Engineer: The target is the repressor LexA from Bacillota, with this sequence: MHNILTKKQREVLEIIENLMNAKGFAPTVREIRDAVHLASVSTVYTHMEKLKEKGYITWEPSQPRTLRILKTAS

The starting binder is an antibody Fv: VH: QVQLPESGPRLVKPSETLSLTCSVSGESIANAHILWTWIRQHPGKGLEWIGNIDLIGETDYSPSLKTRLTISIDTSKNQFYLRLNSATAADTAVYYCARRRVVENDDGVLSAVLDVWGQGTTVTVSS VL: DIVMTQSPLSLPVTPGEPASISCRSSQSLQDSDGNNWLDWYLQKPGQSPQLLIYLASNRFSGVPDRFSGSGSGTYFTLKISRVEAEDVGVYYCMQNYEVSLTFGQGTKVEIK

Here is the predicted structure of the unmutated complex.
């Protein structure tokens, strides 16, 4: 069971990985929204919660730029 | 039942600030899956999105209004607010607050939709 | 901003007959996964708008199955298979593709 993510969730995770690699630090939800081309930060946040539930990412809700990858898409 | 009554002055003089309150009842405003939204409807015209705010106070604004626009949120009062500075006659409209909530279709696609609207309040900008 | 253009602007209907409303966007609303970010709203007389359709073809909870949405890219259609008197009002399409949401100008459906 290598892939339990939806296509969009995998895309979001890959965008997070790419942004972290390019920036050298954690992206904001707004930066992820713009990179994945979604209209709403709440939709991005909901994808992130699903990724967290599946063990791929974590963050500190009260602090910016604390997003970490626990398990890569690949 | 979620309800979103709008309140505030119905008459605003030109150059003054238009200020409205949306009082959310039936659920907590502190929900990361929701964008709290302002929309207006001009006389004899269609709907115009003004902007939205999330539970931590981050906003998106209509480009045409952003220089005059402030949306804010007070989670302790379960309210969010609209301020539009330097009002003109063009700002005369019915103003709605709305809940933009993430829903999931049968294919697992997530979309943020305007599923609950307030009853609307008419604001007239006139001398 | 994405411009949304509806046709017709006025649609007189006879109850029991089908109705069709079109919506055209100034740019594609289709994402790389093939989803189309177009919603439909109905504002009945004296009421606030209510959601009918999201993602071009998905009926929102509680919406009767006589309402259906279709289309992709830049052209979308809302159909009512058998119009009922309660279906009168102004129908709006809205793009949900960009951060800055935009609505069509509305189609007024009324009994003739």

Where do they meet?

Analyst: On a mostly helical surface. I number sequentially along each chain and mark binder residues VH or VL; unmarked residues are the target's. VH A32, VH H33, VH L35, VH V102 and VH L110 cover the stretch from S40 to K50, where VH E104 adds a salt bridge to K50. VH D60 pairs with R30 and R33, and VL D33 with K7 and K8. VL W37 rests against L38, and VL V99 against R33 and A39. All structures and outcomes here are computed predictions, unconfirmed by experiment.

Engineer: What does VH A112->H do in CDR-H3?

Analyst: The alanine grazes S40, S42 and T43. The edit is predicted to be severely damaging, and the antibody can no longer be placed reliably. There is probably too little room for a histidine ring.

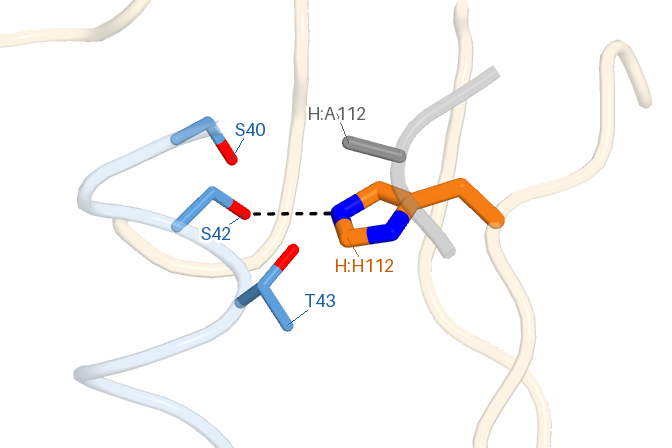
VH A112->H near S40, S42 and T43, with the old side chain gray, the new one orange and target residues blue. Throughout, dashed lines are the polar contacts of just the one model drawn; some don't hold up in repeat predictions, and the text doesn't count them.

Engineer: And VH L35->M, in CDR-H1?

Analyst: The leucine lies against S40 and V41. Methionine is predicted to be tolerated, without a gain, so the starting design remains the parent. It keeps only the V41 contact, and VL D33 stops packing against K7. One greasy side chain seems to stand in for another.

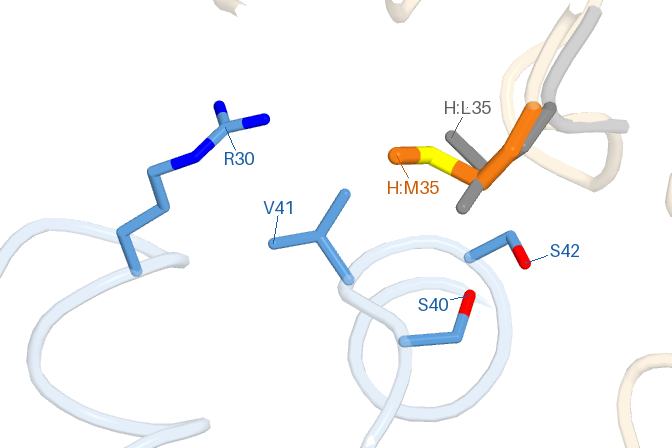
VH L35->M with R30, S40, V41 and S42.

Engineer: What about VH T59->A/R100->Q?

Analyst: VH T59, in CDR-H2, has a backbone hydrogen bond with R30, while VH R100, in CDR-H3, only brushes A39 and S40. The modelled interface improves, and this design becomes the parent. The alanine just reaches R30, and the glutamine S42. Elsewhere, VH D54 gains a hydrogen bond to Y45 and VH L55 settles against Y45 and P61, while VH H33 loses its bond to E49 and VL D33 its packing with K7. Removing a positive charge near an arginine-bearing surface may help, but neither edit can be credited alone.

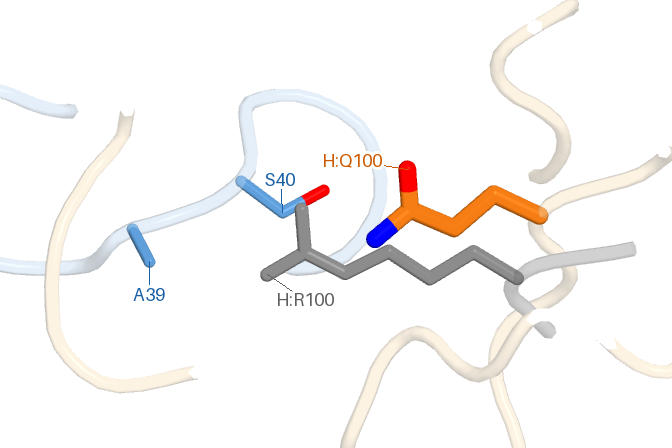
VH R100->Q with A39 and S40.

Engineer: How does VH L110->F fare?

Analyst: This CDR-H3 leucine sits on T46, H47 and K50. The modelled interface is essentially unchanged, and the parent stays. Phenylalanine adds T43, but contacts from VH D54 to Y45, VH L55 to P61 and VH I56 to S62 are lost, which may cancel the gain.

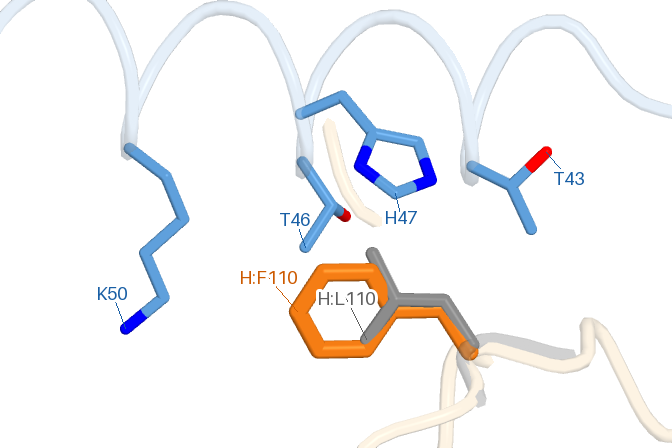
VH L110->F with T43, T46, H47 and K50.

Engineer: On the light chain, what comes of VL Y97->I?

Analyst: The tyrosine, in CDR-L3, makes only glancing contact with A39. The edit is predicted to be tolerated and is not kept. Isoleucine touches A39 just as lightly, and VH L55 slips off P61. The aromatic ring seems to contribute little.

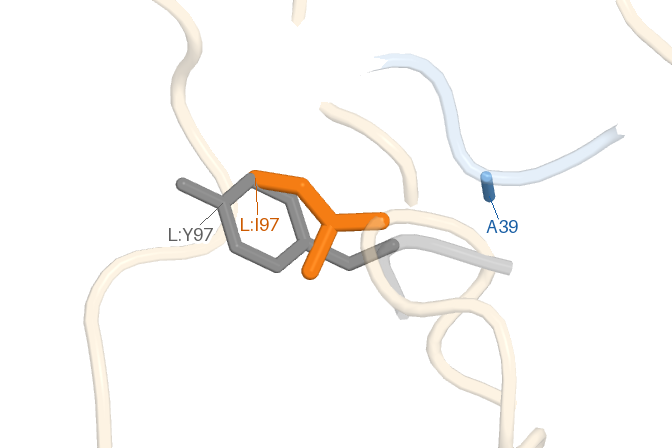
VL Y97->I beside A39.

Engineer: And VH Q100->N?

Analyst: The glutamine skims S42. The modelled interface holds steady, so the parent keeps glutamine. Asparagine also skims S42. VL W37 gains packing with L38, while VH D54 loses its bond to Y45 and VH V102 its contact with T43, apparently an even trade.

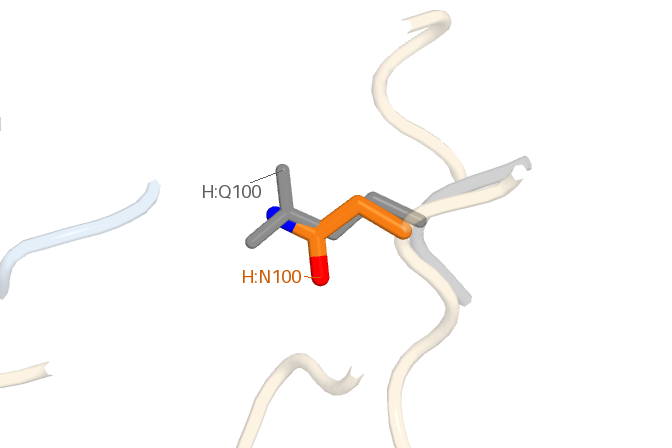
VH Q100->N, with no target residue near enough to be drawn.

Engineer: What happens with VH V102->L?

Analyst: This CDR-H3 valine nestles against S42, T43 and T46. The modelled interface deteriorates sharply, leaving no trustworthy pose. Valine probably fits closely against the helix, where leucine's extra reach cannot be absorbed.

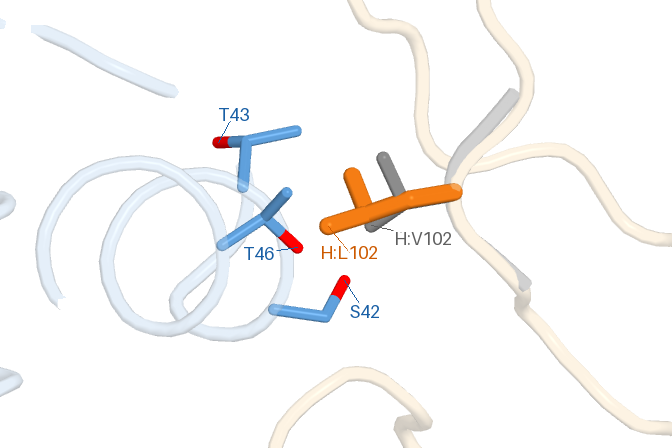
VH V102->L laid onto the parent's pose, with S42, T43 and T46.

Engineer: How about VH D60->N/L110->F?

Analyst: The CDR-H2 aspartate forms salt bridges with R30 and R33, and the leucine covers T46, H47 and K50. The pair is predicted to be severely damaging, and no dependable complex emerges. Since the phenylalanine alone is tolerated in this parent, the likely cause is asparagine, which has a similar shape to aspartate but no charge to offer the arginines.

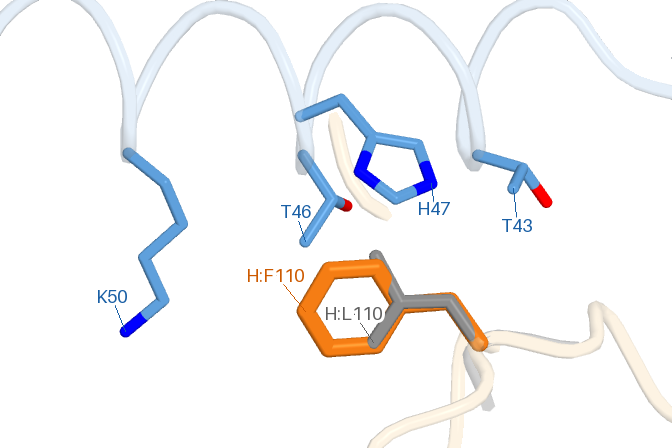
VH L110->F, from the paired edit, with T43, T46, H47 and K50.

Engineer: And VH D54->S/V102->Q?

Analyst: VH D54, in CDR-H2, has a salt bridge with R30 and both packs against and hydrogen-bonds to Y45. The valine contacts S42, T43 and T46. The modelled interface deteriorates greatly, and the antibody's placement becomes uncertain. Losing the charge, crowding the helix, or both could be responsible; this design cannot separate them.

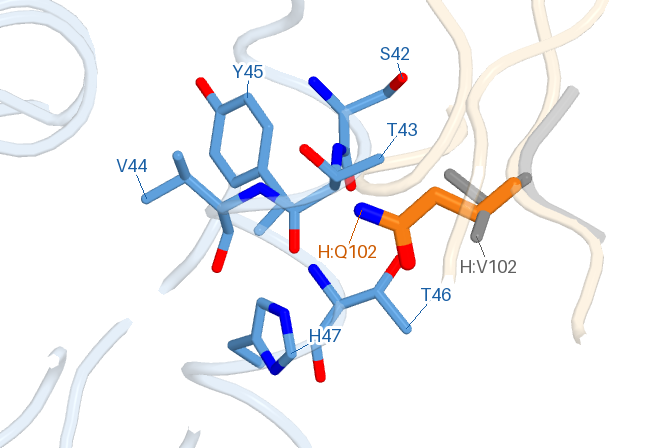
VH V102->Q laid onto the parent's pose, with the target stretch from S42 to H47.

Engineer: What does VH A112->G give?

Analyst: The alanine is in light contact with S40, S42 and T43. Glycine is predicted to be damaging. It only grazes T43, and VH L55 leaves P61. Taken with the histidine result, this suggests a small space that a methyl group suits, though glycine may also loosen the loop.

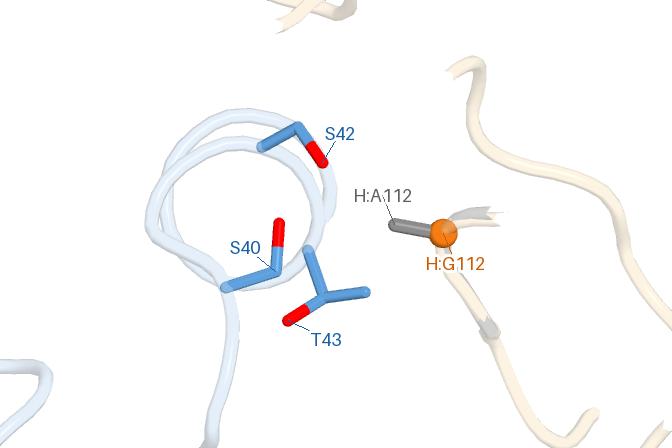
VH A112->G with S40, S42 and T43.

Engineer: What about VH L35->K?

Analyst: In this parent the leucine lies across S40, V41 and S42. Lysine is predicted to be severely damaging. It hydrogen-bonds to S40 and still packs against S40 and V41, and VH H33 gains contacts with Y45 and E49. However, VH D54 loses its bond to Y45, and VH L55 comes away from Y45 and P61. A positive charge in the neighborhood of R30 may cost more than the new bonds return.

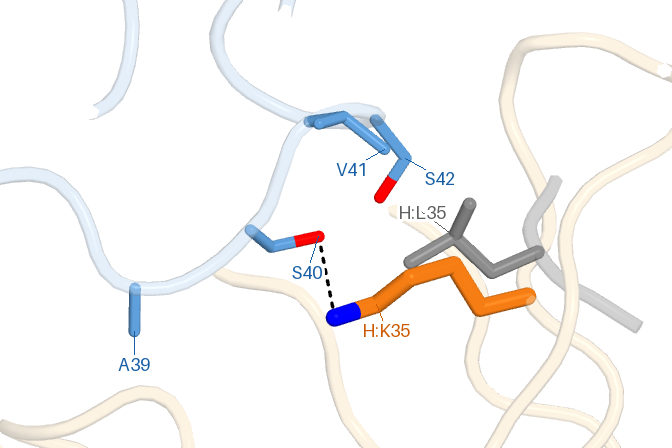
VH L35->K with A39, S40, V41 and S42.

Engineer: And VH L35->T?

Analyst: It replaces the same leucine on S40, V41 and S42. The edit is predicted to be advantageous and is carried into the new parent. Threonine touches those residues only lightly. VL W37 gains L38, while contacts from VH D54 to Y45, VH L55 to P61 and VH V102 to T43 drop away. The contacts do not explain the gain well, but a short polar side chain may suit this serine-lined spot.

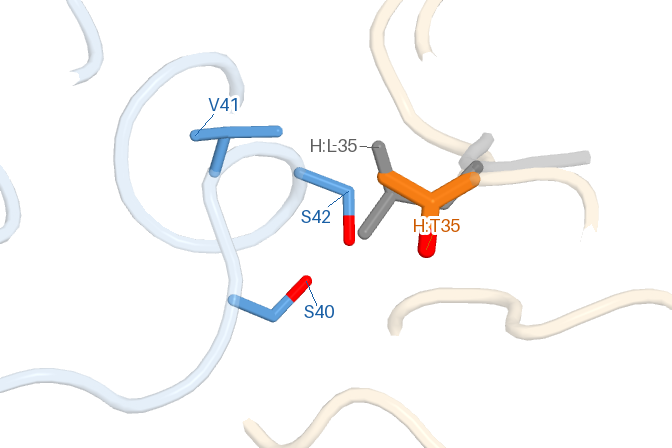
VH L35->T with S40, V41 and S42.

Engineer: How does VH L55->R turn out?

Analyst: This CDR-H2 leucine leans on Y45. The modelled interface deteriorates, so leucine stays. Arginine barely reaches Y45 and P61, and VH I56 loses S62, although VL D33 regains packing with K7. The tyrosine ring probably prefers a compact hydrophobic partner to a long charged one.

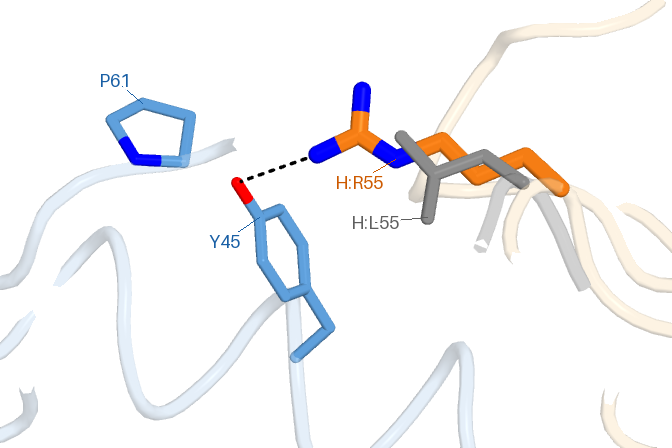
VH L55->R with Y45 and P61.

Engineer: What of VH T35->D?

Analyst: The threonine brushes S40, V41 and S42. Aspartate is predicted to be tolerated, with no advantage, and the parent retains threonine. It forms hydrogen bonds to S40 and S42, but the cost of stripping water from its charge may offset them.

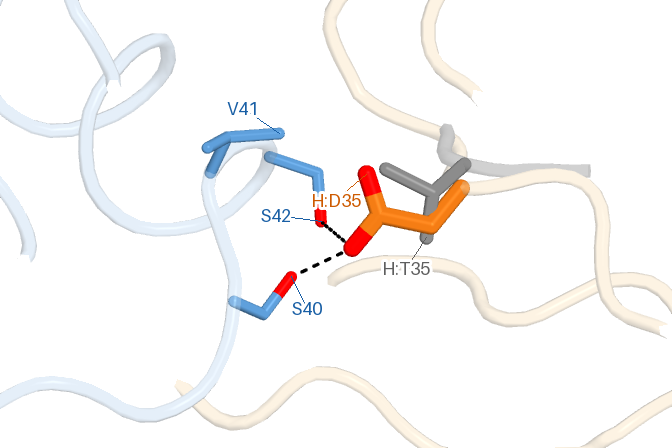
VH T35->D with S40, V41 and S42.

Engineer: And VH A32->I, in CDR-H1?

Analyst: The alanine rests on Y45. The modelled interface improves, making this design the parent. Isoleucine keeps Y45 and extends to E49 and P61. VH H33 recovers its hydrogen bond to E49, while VH I56 loses its packing with S62. The larger hydrophobic side chain probably fills space that alanine leaves open.

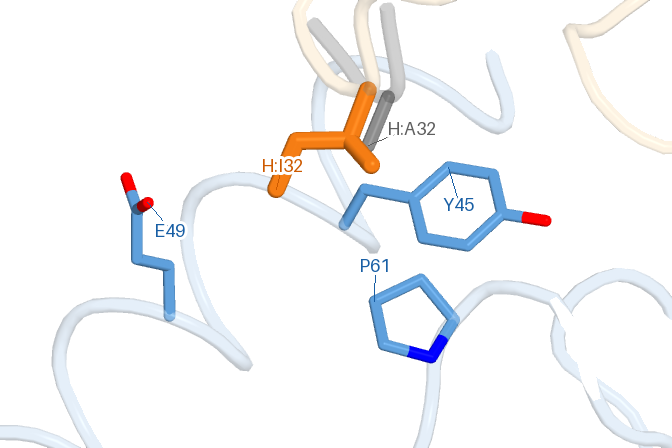
VH A32->I with Y45, E49 and P61.

Engineer: What does VH Q100->N do in this parent?

Analyst: The glutamine still has just a faint contact with S42. The edit is again predicted to be tolerated and is not adopted. Asparagine grazes S40 and S42, and VH D54 packs against Y45. Either neutral amide seems to serve.

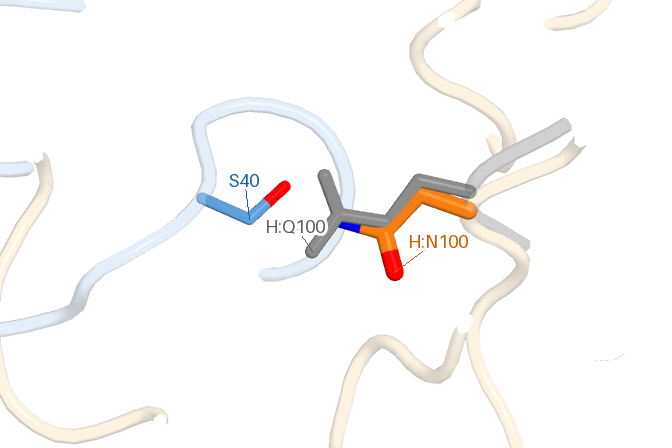
VH Q100->N beside S40.

Engineer: And VH I56->T?

Analyst: This CDR-H2 isoleucine now only skirts Y45, P61 and S62. The modelled interface is about the same, and the parent stands. Threonine makes the same faint contacts, while VH D54 gains packing with V41 and Y45. The position seems too loosely engaged for the swap to matter.

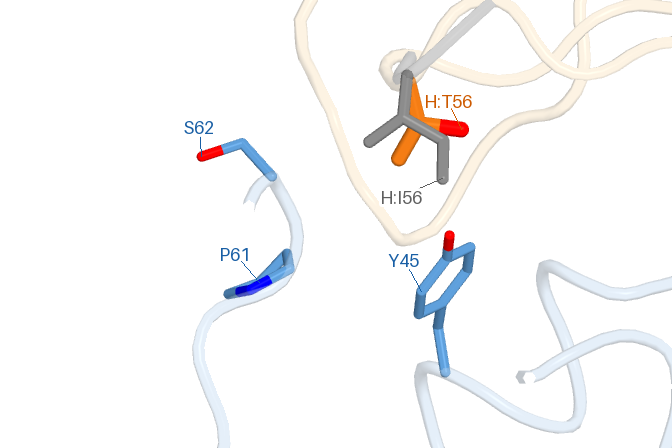
VH I56->T with Y45, P61 and S62.

Engineer: Which design is best overall?

Analyst: The one carrying VH A32->I/L35->T/T59->A/R100->Q. Its interface is modelled with confidence and is predicted to be far better than the starting one. Its sequence is: VH: QVQLPESGPRLVKPSETLSLTCSVSGESIANIHITWTWIRQHPGKGLEWIGNIDLIGEADYSPSLKTRLTISIDTSKNQFYLRLNSATAADTAVYYCARQRVVENDDGVLSAVLDVWGQGTTVTVSS VL: DIVMTQSPLSLPVTPGEPASISCRSSQSLQDSDGNNWLDWYLQKPGQSPQLLIYLASNRFSGVPDRFSGSGSGTYFTLKISRVEAEDVGVYYCMQNYEVSLTFGQGTKVEIK

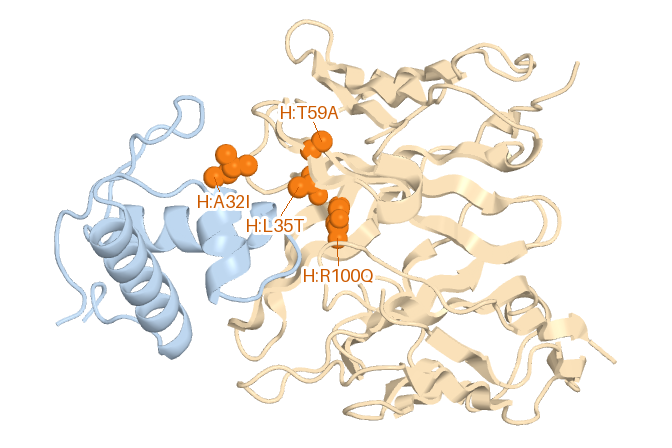
The whole final complex, with the target pale blue, the binder pale orange and side chains that differ from the start as orange spheres.

Engineer: So what does this target want from a binder?

Analyst: The predictions favor acidic side chains facing R30 and R33. VH D54, VH E58 and VH D60 all pair with R30, and VH D60, which also reaches R33, has the clearest support from the edits. Around Y45 they favor hydrophobic packing from VH I32 and VH L55, with VH H33 hydrogen-bonding to T46 and E49.

Along the helix from S42 to K50, fit appears to matter: valine at VH 102, alanine at VH 112, and leucine or phenylalanine at VH 110. VH 35 does best with a short polar residue, threonine or aspartate. VH 100 accepts either neutral amide, though the gain over arginine appears only together with VH A59. VL D33, VL W37 and VL V99 complete the interface, but no edit tests them.

The predictions argue against positive charge at VH 35 or VH 55, extra bulk at VH 102 or VH 112, glycine at VH 112, and probably the loss of the charge at VH 60.